Q: Which surface of the target does this nanobody cover?

The target is the phosphocarrier protein HPr from Burkholderiaceae: MATVVYFEVGAVWSQSGAYAARDALVETARRFDSDILLIANGRRGNAKDGMAISSLQVRRGTSAQVLASGPDEEAALRALLPLLQEG

The starting nanobody is: QWQLVESGGGLVQAGGSLRLSCTASGFSISRQLMGWYRQTAGNEREWVAFITIFGITIYADSVKGRFTISRDNAKNTVYLQMNSLKPEDTAVYYCAARDSDISSGTHWGQGTPVTVSS

Backbone model:
Amino acid sequence: MATVVYFEVGAVWSQSGAYAARDALVETARRFDSDILLIANGRRGNAKDGMAISSLQVRRGTSAQVLASGPDEEAALRALLPLLQEG
Amino acid sequence: QWQLVESGGGLVQAGGSLRLSCTASGFSISRQLMGWYRQTAGNEREWVAFITIFGITIYADSVKGRFTISRDNAKNTVYLQMNSLKPEDTAVYYCAARDSDISSGTHWGQGTPVTVSS
């Protein structure tokens, strides 16, 4: 079973904040058992893989989706969505 | 009712230090991404620092290496240690709690002014 959330990417994801935000997202995502997928710009990336997230090339205002599937999917989304929308 | 109260602001000379505190009531910060923003007159609030529920920190480039955000979940309080202050750090500093529930939005404190004199 999977939960899908649509959102706009926050300002922290633009410019020099983006690497720190990516690393924080990946580190946070790895704390959860669920599979977590970020979808943006016609691409998808495993939220536990920093290179995959970088390849999405998200910036402030990018329309994106996050999918979580697993035993802790709601807790994972609660932890990740604020970070994805931050800034 | 969510409430955030900032304290610790004031006047300080360039090169000095201040420690801001933000105490929450009505909710536990243990499940919240917490952050600090700042605002000068006529400008939008800009993010300064965030700390995740797992203690992972993110800093704006303009403050990296000088500011440290931390959380004490037992005291329901978030801190911003500001070292090596510069006149351009002068602003009203706001504590923020972000909820993933879109209907709740961002909860803001009242702000604490910081003035850094040269």

A: It covers a mostly helical face, including the target's Ala20, Ala24, Thr28, Phe32, Pro82 and Leu83, with Val12 and Glu86 in adjoining loops. All structures and binding effects here come from computational prediction, not from bench measurements. Numbering runs sequentially along each chain, with no antibody scheme. Substitutions are in the binder, and each design is compared with its parent, the best design so far.

Q: What does p.Ser100Asp do?

A: Predicted affinity is lower. Ser100 in CDR3 rests against the target's Leu81 and Pro82, whereas aspartate finds no lasting partner. A carboxylate probably suits that nonpolar patch poorly.

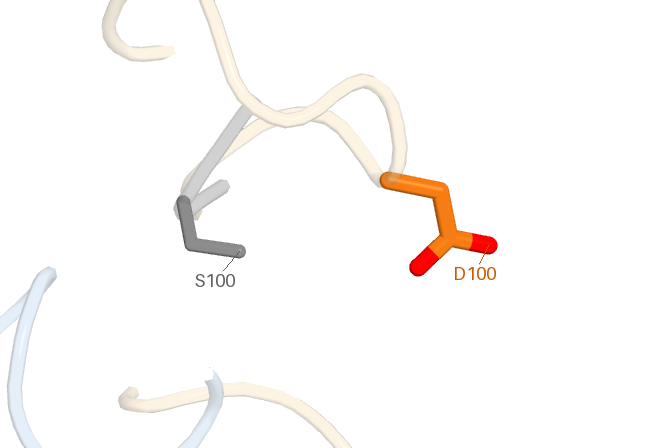
Close-up of p.Ser100Asp, with the old side chain gray and the new one orange; target residues, blue in close-ups, are too distant to appear. Here and below, any dashes link polar atoms that lie close in one sampled model; only those that persist from model to model count as bonds in the text.

Q: And p.Phe54Tyr?

A: It is predicted to impair binding severely. Phe54 in CDR2 lies against the target's Thr28, Arg31 and Phe32, and with tyrosine the binder has no reliable placement. The site may lack room or a partner for the added hydroxyl.

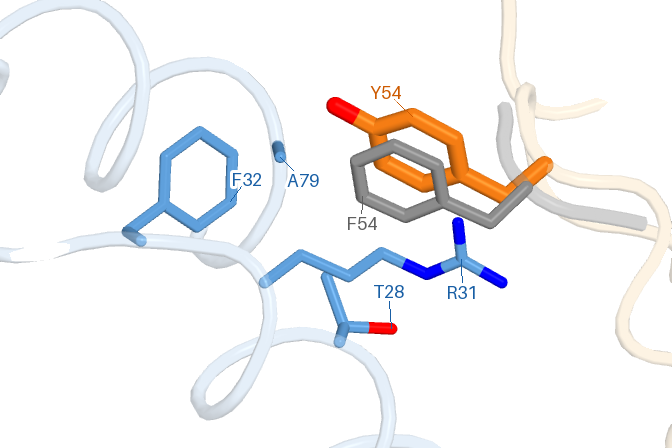
The p.Phe54Tyr site beside target Thr28, Arg31, Phe32 and Ala79.

Q: What about p.Leu33Phe + p.Ile56Val + p.Arg98Lys?

A: The predicted effect is strongly negative. In the parent, Leu33 in CDR1 touches target Pro82, Leu83 and Glu86, Ile56 in CDR2 meets target Ala24 and Glu27, and Arg98 in CDR3 forms a salt bridge with that Glu86. The new complex is too uncertain to interpret, and no single substitution can be blamed.

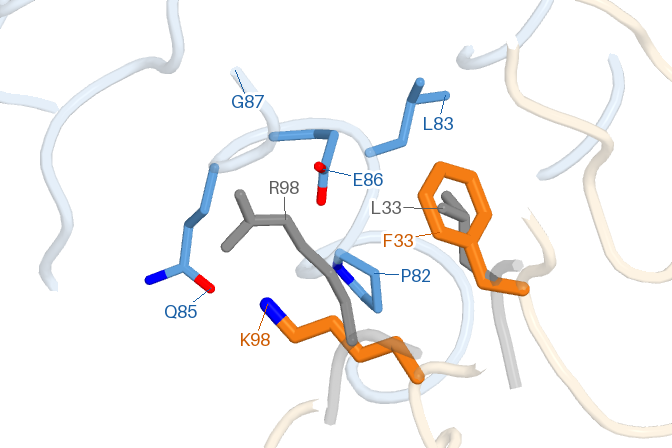
The p.Leu33Phe and p.Arg98Lys sites with target Pro82, Leu83 and Glu86.

Q: How does p.Phe50Lys fare?

A: Predicted affinity is far lower. Phe50 in CDR2 leans on the target's Glu86. Lysine could in principle pair with that acid, yet no dependable binding mode emerges, suggesting that nonpolar packing matters more here.

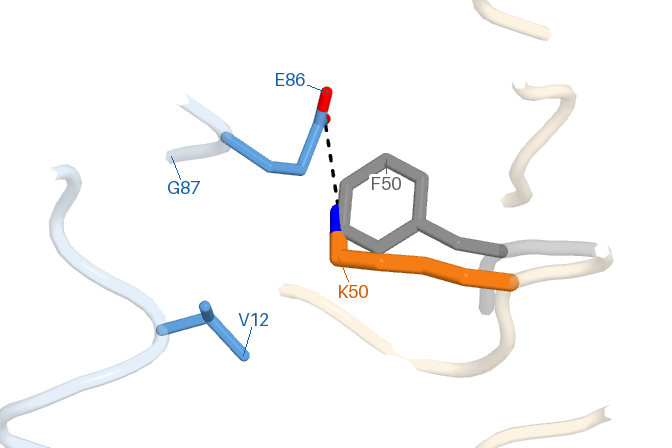
The p.Phe50Lys site near target Val12, Glu86 and Gly87.

Q: What comes of p.Ile58Leu + p.Arg98Lys + p.Gly105Pro?

A: This design is expected to reduce affinity. Leu58 in CDR2 keeps isoleucine's contacts with target Ala20 and Ala24 and adds Ala21. Lys98 preserves the salt bridge, and CDR3 position 105 has no stable contact either way. Binder Phe50 and Thr52 gain packing on target Val12 and Leu83 respectively, while Ser100 loses target Pro82. These contacts do not readily explain the decline.

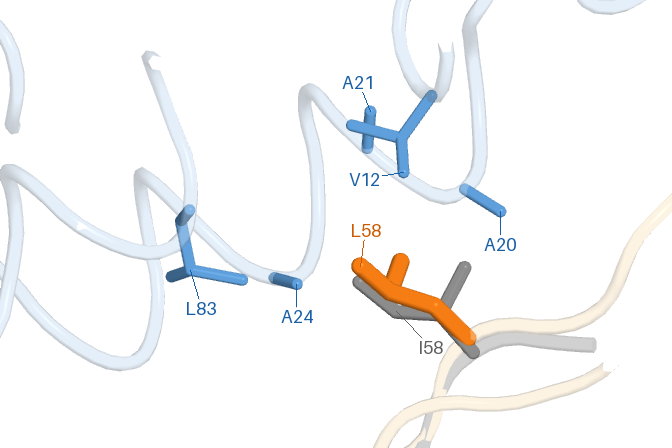
The p.Ile58Leu site with target Val12, Ala20, Ala21 and Ala24.

Q: What happens with p.Phe50Arg?

A: It is predicted to impair binding greatly. The ring that rests on target Glu86 is gone, and the binder's position becomes uncertain. As with lysine, a positive charge seems a poor replacement for hydrophobic bulk.

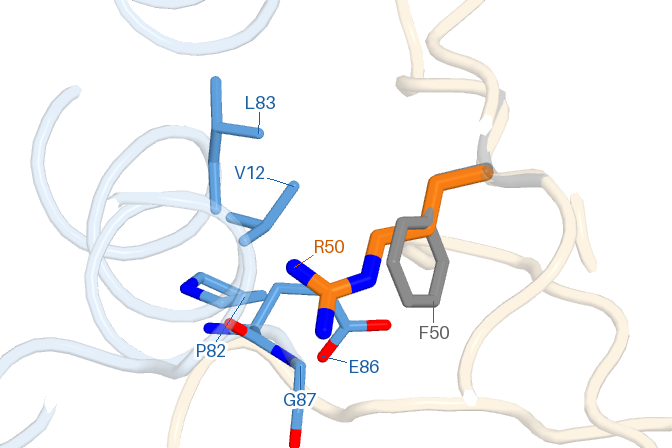
The p.Phe50Arg substitution overlaid on the parent's pose, near target Val12, Leu83 and Glu86.

Q: And p.Phe50Asn + p.Thr52Gln + p.Ser100Asp?

A: Predicted affinity is much lower, with no trustworthy arrangement of the complex. Phe50 gives way to a polar residue, CDR2's Thr52, which only grazes target Thr28, is lengthened, and the unfavorable Asp100 returns. Their shares cannot be separated.

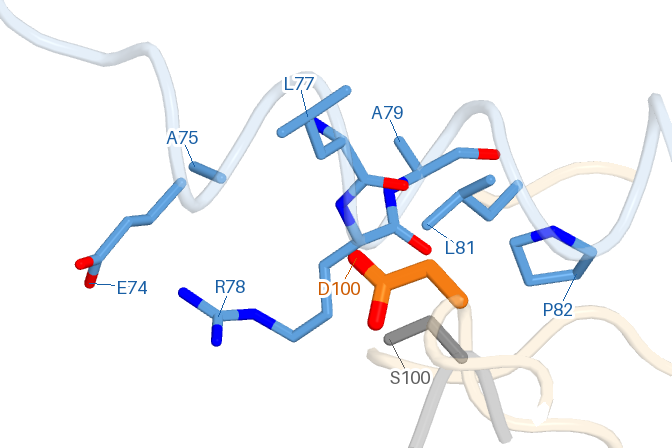
The p.Ser100Asp substitution overlaid on the parent's pose, near target Arg78, Leu81 and Pro82.

Q: What does p.Phe54Leu do?

A: The predicted effect is large and negative. Leucine is still hydrophobic, but the binder no longer settles convincingly. Taken with the tyrosine result, this suggests that target Thr28, Arg31 and Phe32 prefer a flat ring without a polar tip.

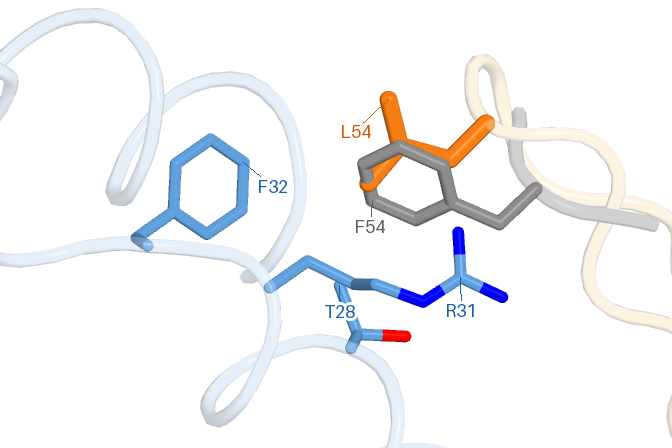
The p.Phe54Leu site beside target Thr28, Arg31 and Phe32.

Q: How about p.Gln32Met?

A: It is expected to reduce affinity. Neither side chain at this CDR1 position holds a target contact, but neighboring Leu33 loses its packing on target Leu83, so the effect may be indirect. The starting design remains the parent.

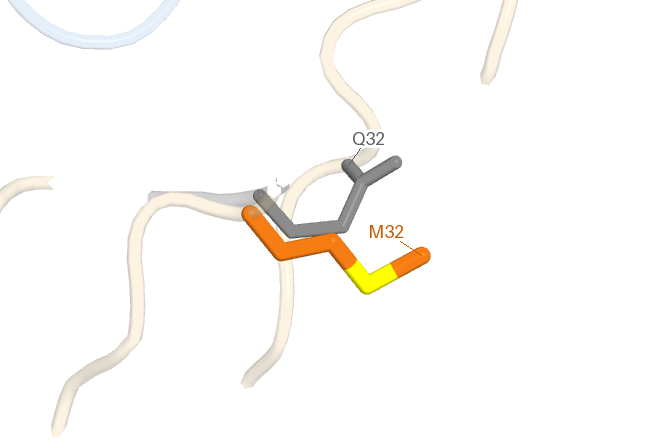
The p.Gln32Met site, with no target residue near enough to show.

Q: What follows from p.Thr52Asn?

A: Predicted affinity is higher, and this design becomes the parent. Where threonine only brushes target Thr28, asparagine forms a hydrogen bond, plausibly because its amide reaches farther. Binder Phe50 and Ile58 also gain packing on target Val12, and Tyr59 gains a backbone hydrogen bond with target Gln15, although Leu33 loses target Leu83.

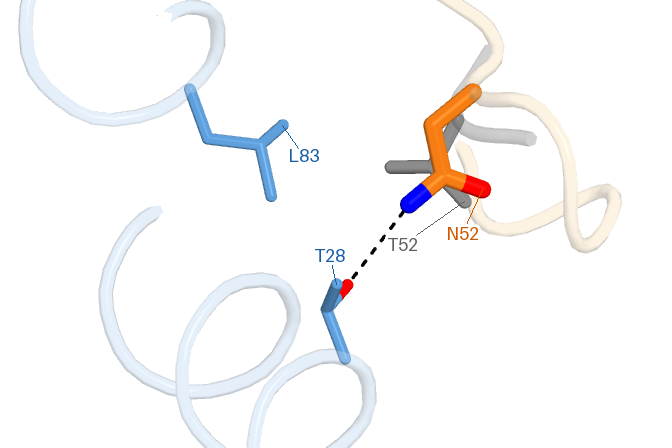
The p.Thr52Asn site with target Thr28 and Leu83.

Q: And p.Ser30Pro?

A: It is predicted to improve binding and is carried forward. Neither residue engages the target steadily, but proline restricts the backbone and may shape CDR1. Binder Gln32 now meets target Arg78, while framework Tyr37 lies against target Glu86 and hydrogen bonds to the backbone of target Gly87. The binder's Trp47, Tyr59 and Asp61 let go of target Gln15.

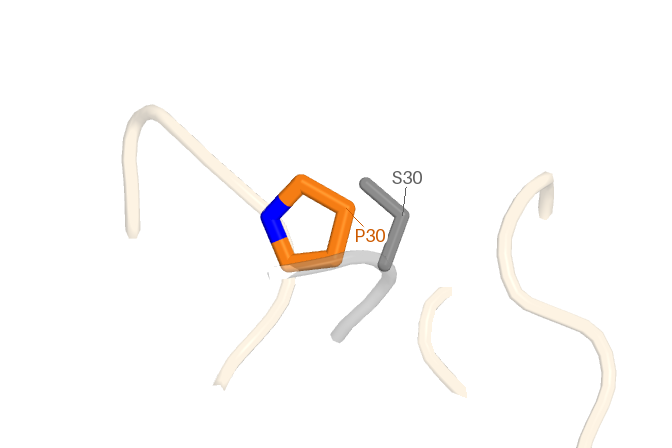
The p.Ser30Pro site, with no target residue close enough to draw.

Q: What about p.Leu33Phe + p.Phe50Arg + p.Thr57Met?

A: Predicted affinity is far lower, and the docking is unreliable. The parent's Leu33 and Phe50 both touch target Glu86, while Thr57 in CDR2 has no stable partner. Arg50, already damaging alone in the starting design, could be enough to explain this.

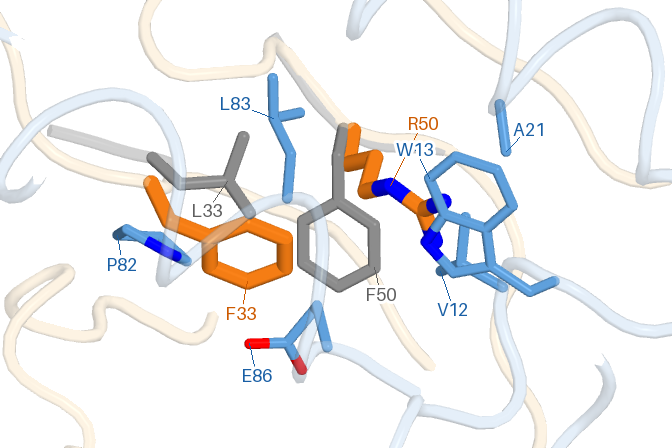
The p.Phe50Arg and p.Leu33Phe substitutions overlaid on the parent's pose, near target Val12, Pro82, Leu83 and Glu86.

Q: How does p.Phe54Asp + p.Ile58Phe + p.Thr106Tyr fare?

A: It is expected to reduce affinity sharply, leaving no credible pose. The parent's Ile58 sits against target Val12 and Ala24, and Thr106 in CDR3 skims target Glu86. Larger rings might crowd those sites, but replacing the sensitive Phe54 with an acid is a likely contributor.

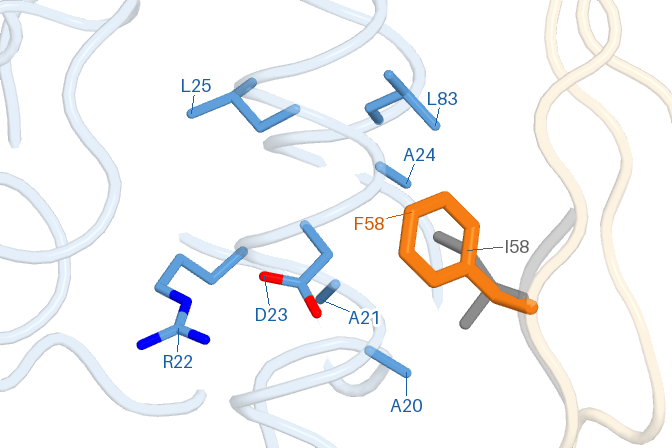
The p.Ile58Phe substitution overlaid on the parent's pose, near target Ala20, Ala21 and Ala24.

Q: What comes of p.Ile29Ser + p.Phe50Leu + p.Ser103Gly?

A: The predicted effect is positive, and all three enter the parent. Unlike isoleucine, Ser29 in CDR1 hydrogen bonds to target Arg78. Leu50 retains the packing on target Val12 and Glu86, and CDR3 position 103 stays unengaged. Binder Asp99 gains a salt bridge with target Arg78, although the binder's Arg31 comes near that same positive charge and Tyr37 loses packing on target Gly87. The new polar bonds may drive the gain, but no substitution is isolated.

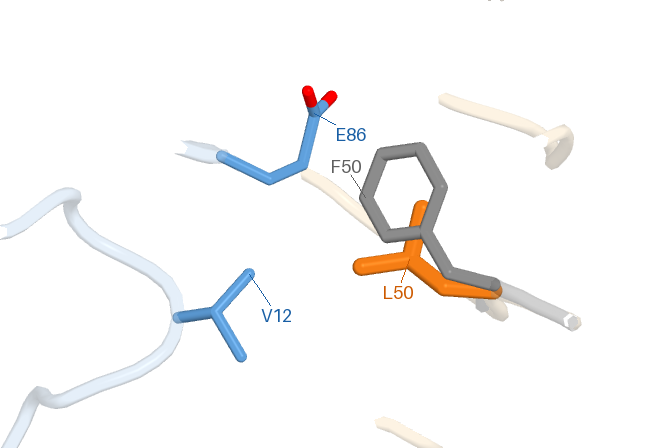
The p.Phe50Leu site with target Val12 and Glu86.

Q: And p.Leu50Tyr + p.Ile56Asp + p.Arg98Trp?

A: This combination is predicted to impair binding heavily, and its contacts cannot be read with confidence. Ile56 covers target Ala24, Glu27 and Thr28, where aspartate could be repelled by the glutamate. Tryptophan cannot reproduce Arg98's salt bridge with target Glu86, and Tyr50 brings a hydroxyl to the packing site by target Val12. Any of these could contribute.

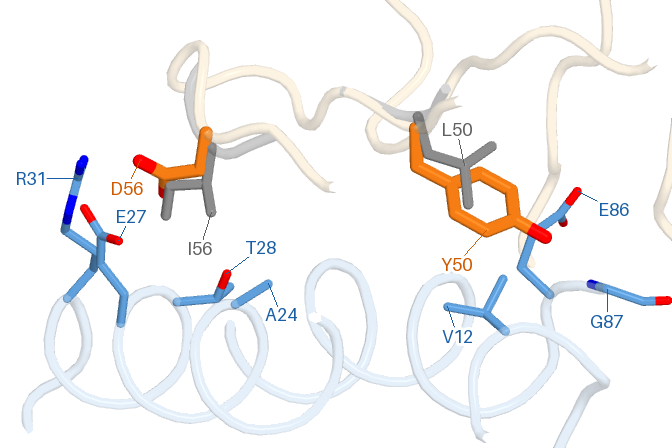
The p.Ile56Asp and p.Leu50Tyr substitutions overlaid on the parent's pose, near target Val12, Ala24, Glu27 and Glu86.

Q: What does p.Arg31Ile + p.Leu50Phe + p.Asp101Gln do?

A: It is expected to enhance affinity, so all three are kept. Ile31 in CDR1 makes no lasting contact but removes the like charge beside target Arg78. Gln101 in CDR3 packs against and hydrogen bonds to that arginine, which Asp101 does not engage. Phe50 touches target Val12 and Glu86 as leucine does, while Ser100 loses target Arg78 and Leu81. A better match around the arginine is a plausible shared explanation.

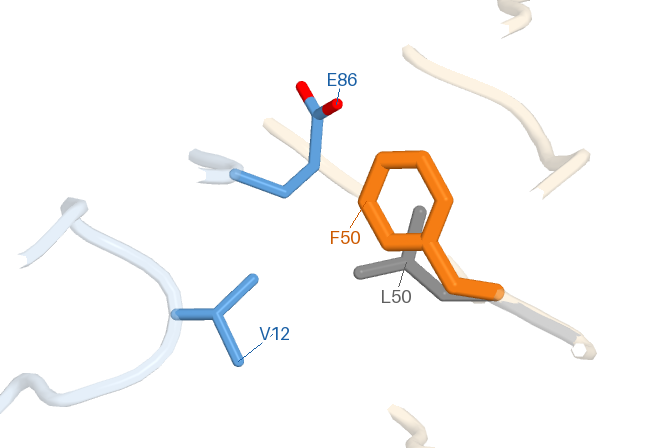
The p.Leu50Phe site with target Val12 and Glu86.

Q: Which design is best overall?

A: That latest one, with far higher predicted affinity than the start: QWQLVESGGGLVQAGGSLRLSCTASGFSSPIQLMGWYRQTAGNEREWVAFINIFGITIYADSVKGRFTISRDNAKNTVYLQMNSLKPEDTAVYYCAARDSQIGSGTHWGQGTPVTVSS

It carries p.Ile29Ser + p.Ser30Pro + p.Arg31Ile + p.Thr52Asn + p.Asp101Gln + p.Ser103Gly, and position 50 is back to phenylalanine.

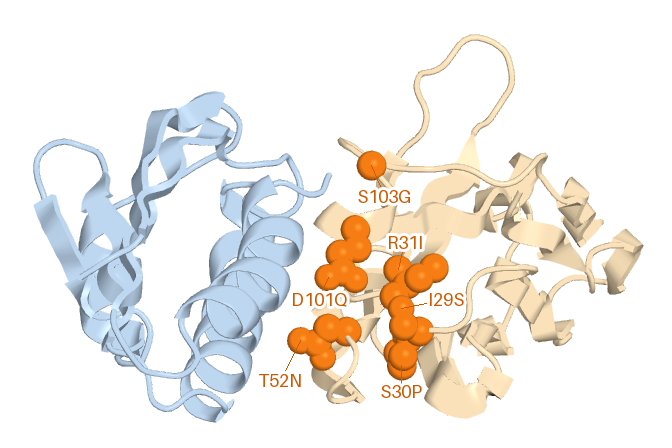
The whole final complex, with the target pale blue, the binder pale orange and side chains that differ from the start as orange spheres.

Q: What does this target want from a binder?

A: The predictions favor a hydrophobic center with well-matched polar partners around it. On the binder, that means phenylalanine at 54, phenylalanine or leucine at 50, and retaining Leu33, Trp47, Ile56 and Ile58. Asn52 supplies a hydrogen bond to target Thr28. Binder Arg98, Tyr37 and Thr106 hold target Glu86, while Asp99 and Gln101 offer an acid and an amide to target Arg78. Proline at 30 appears to help indirectly.

They disfavor positive charge at binder position 50, tyrosine or leucine at 54, aspartate at 100 and methionine at 32. Less directly, the combined substitutions argue against an acid facing target Glu27, losing the salt bridge to target Glu86, or placing a positive charge beside target Arg78.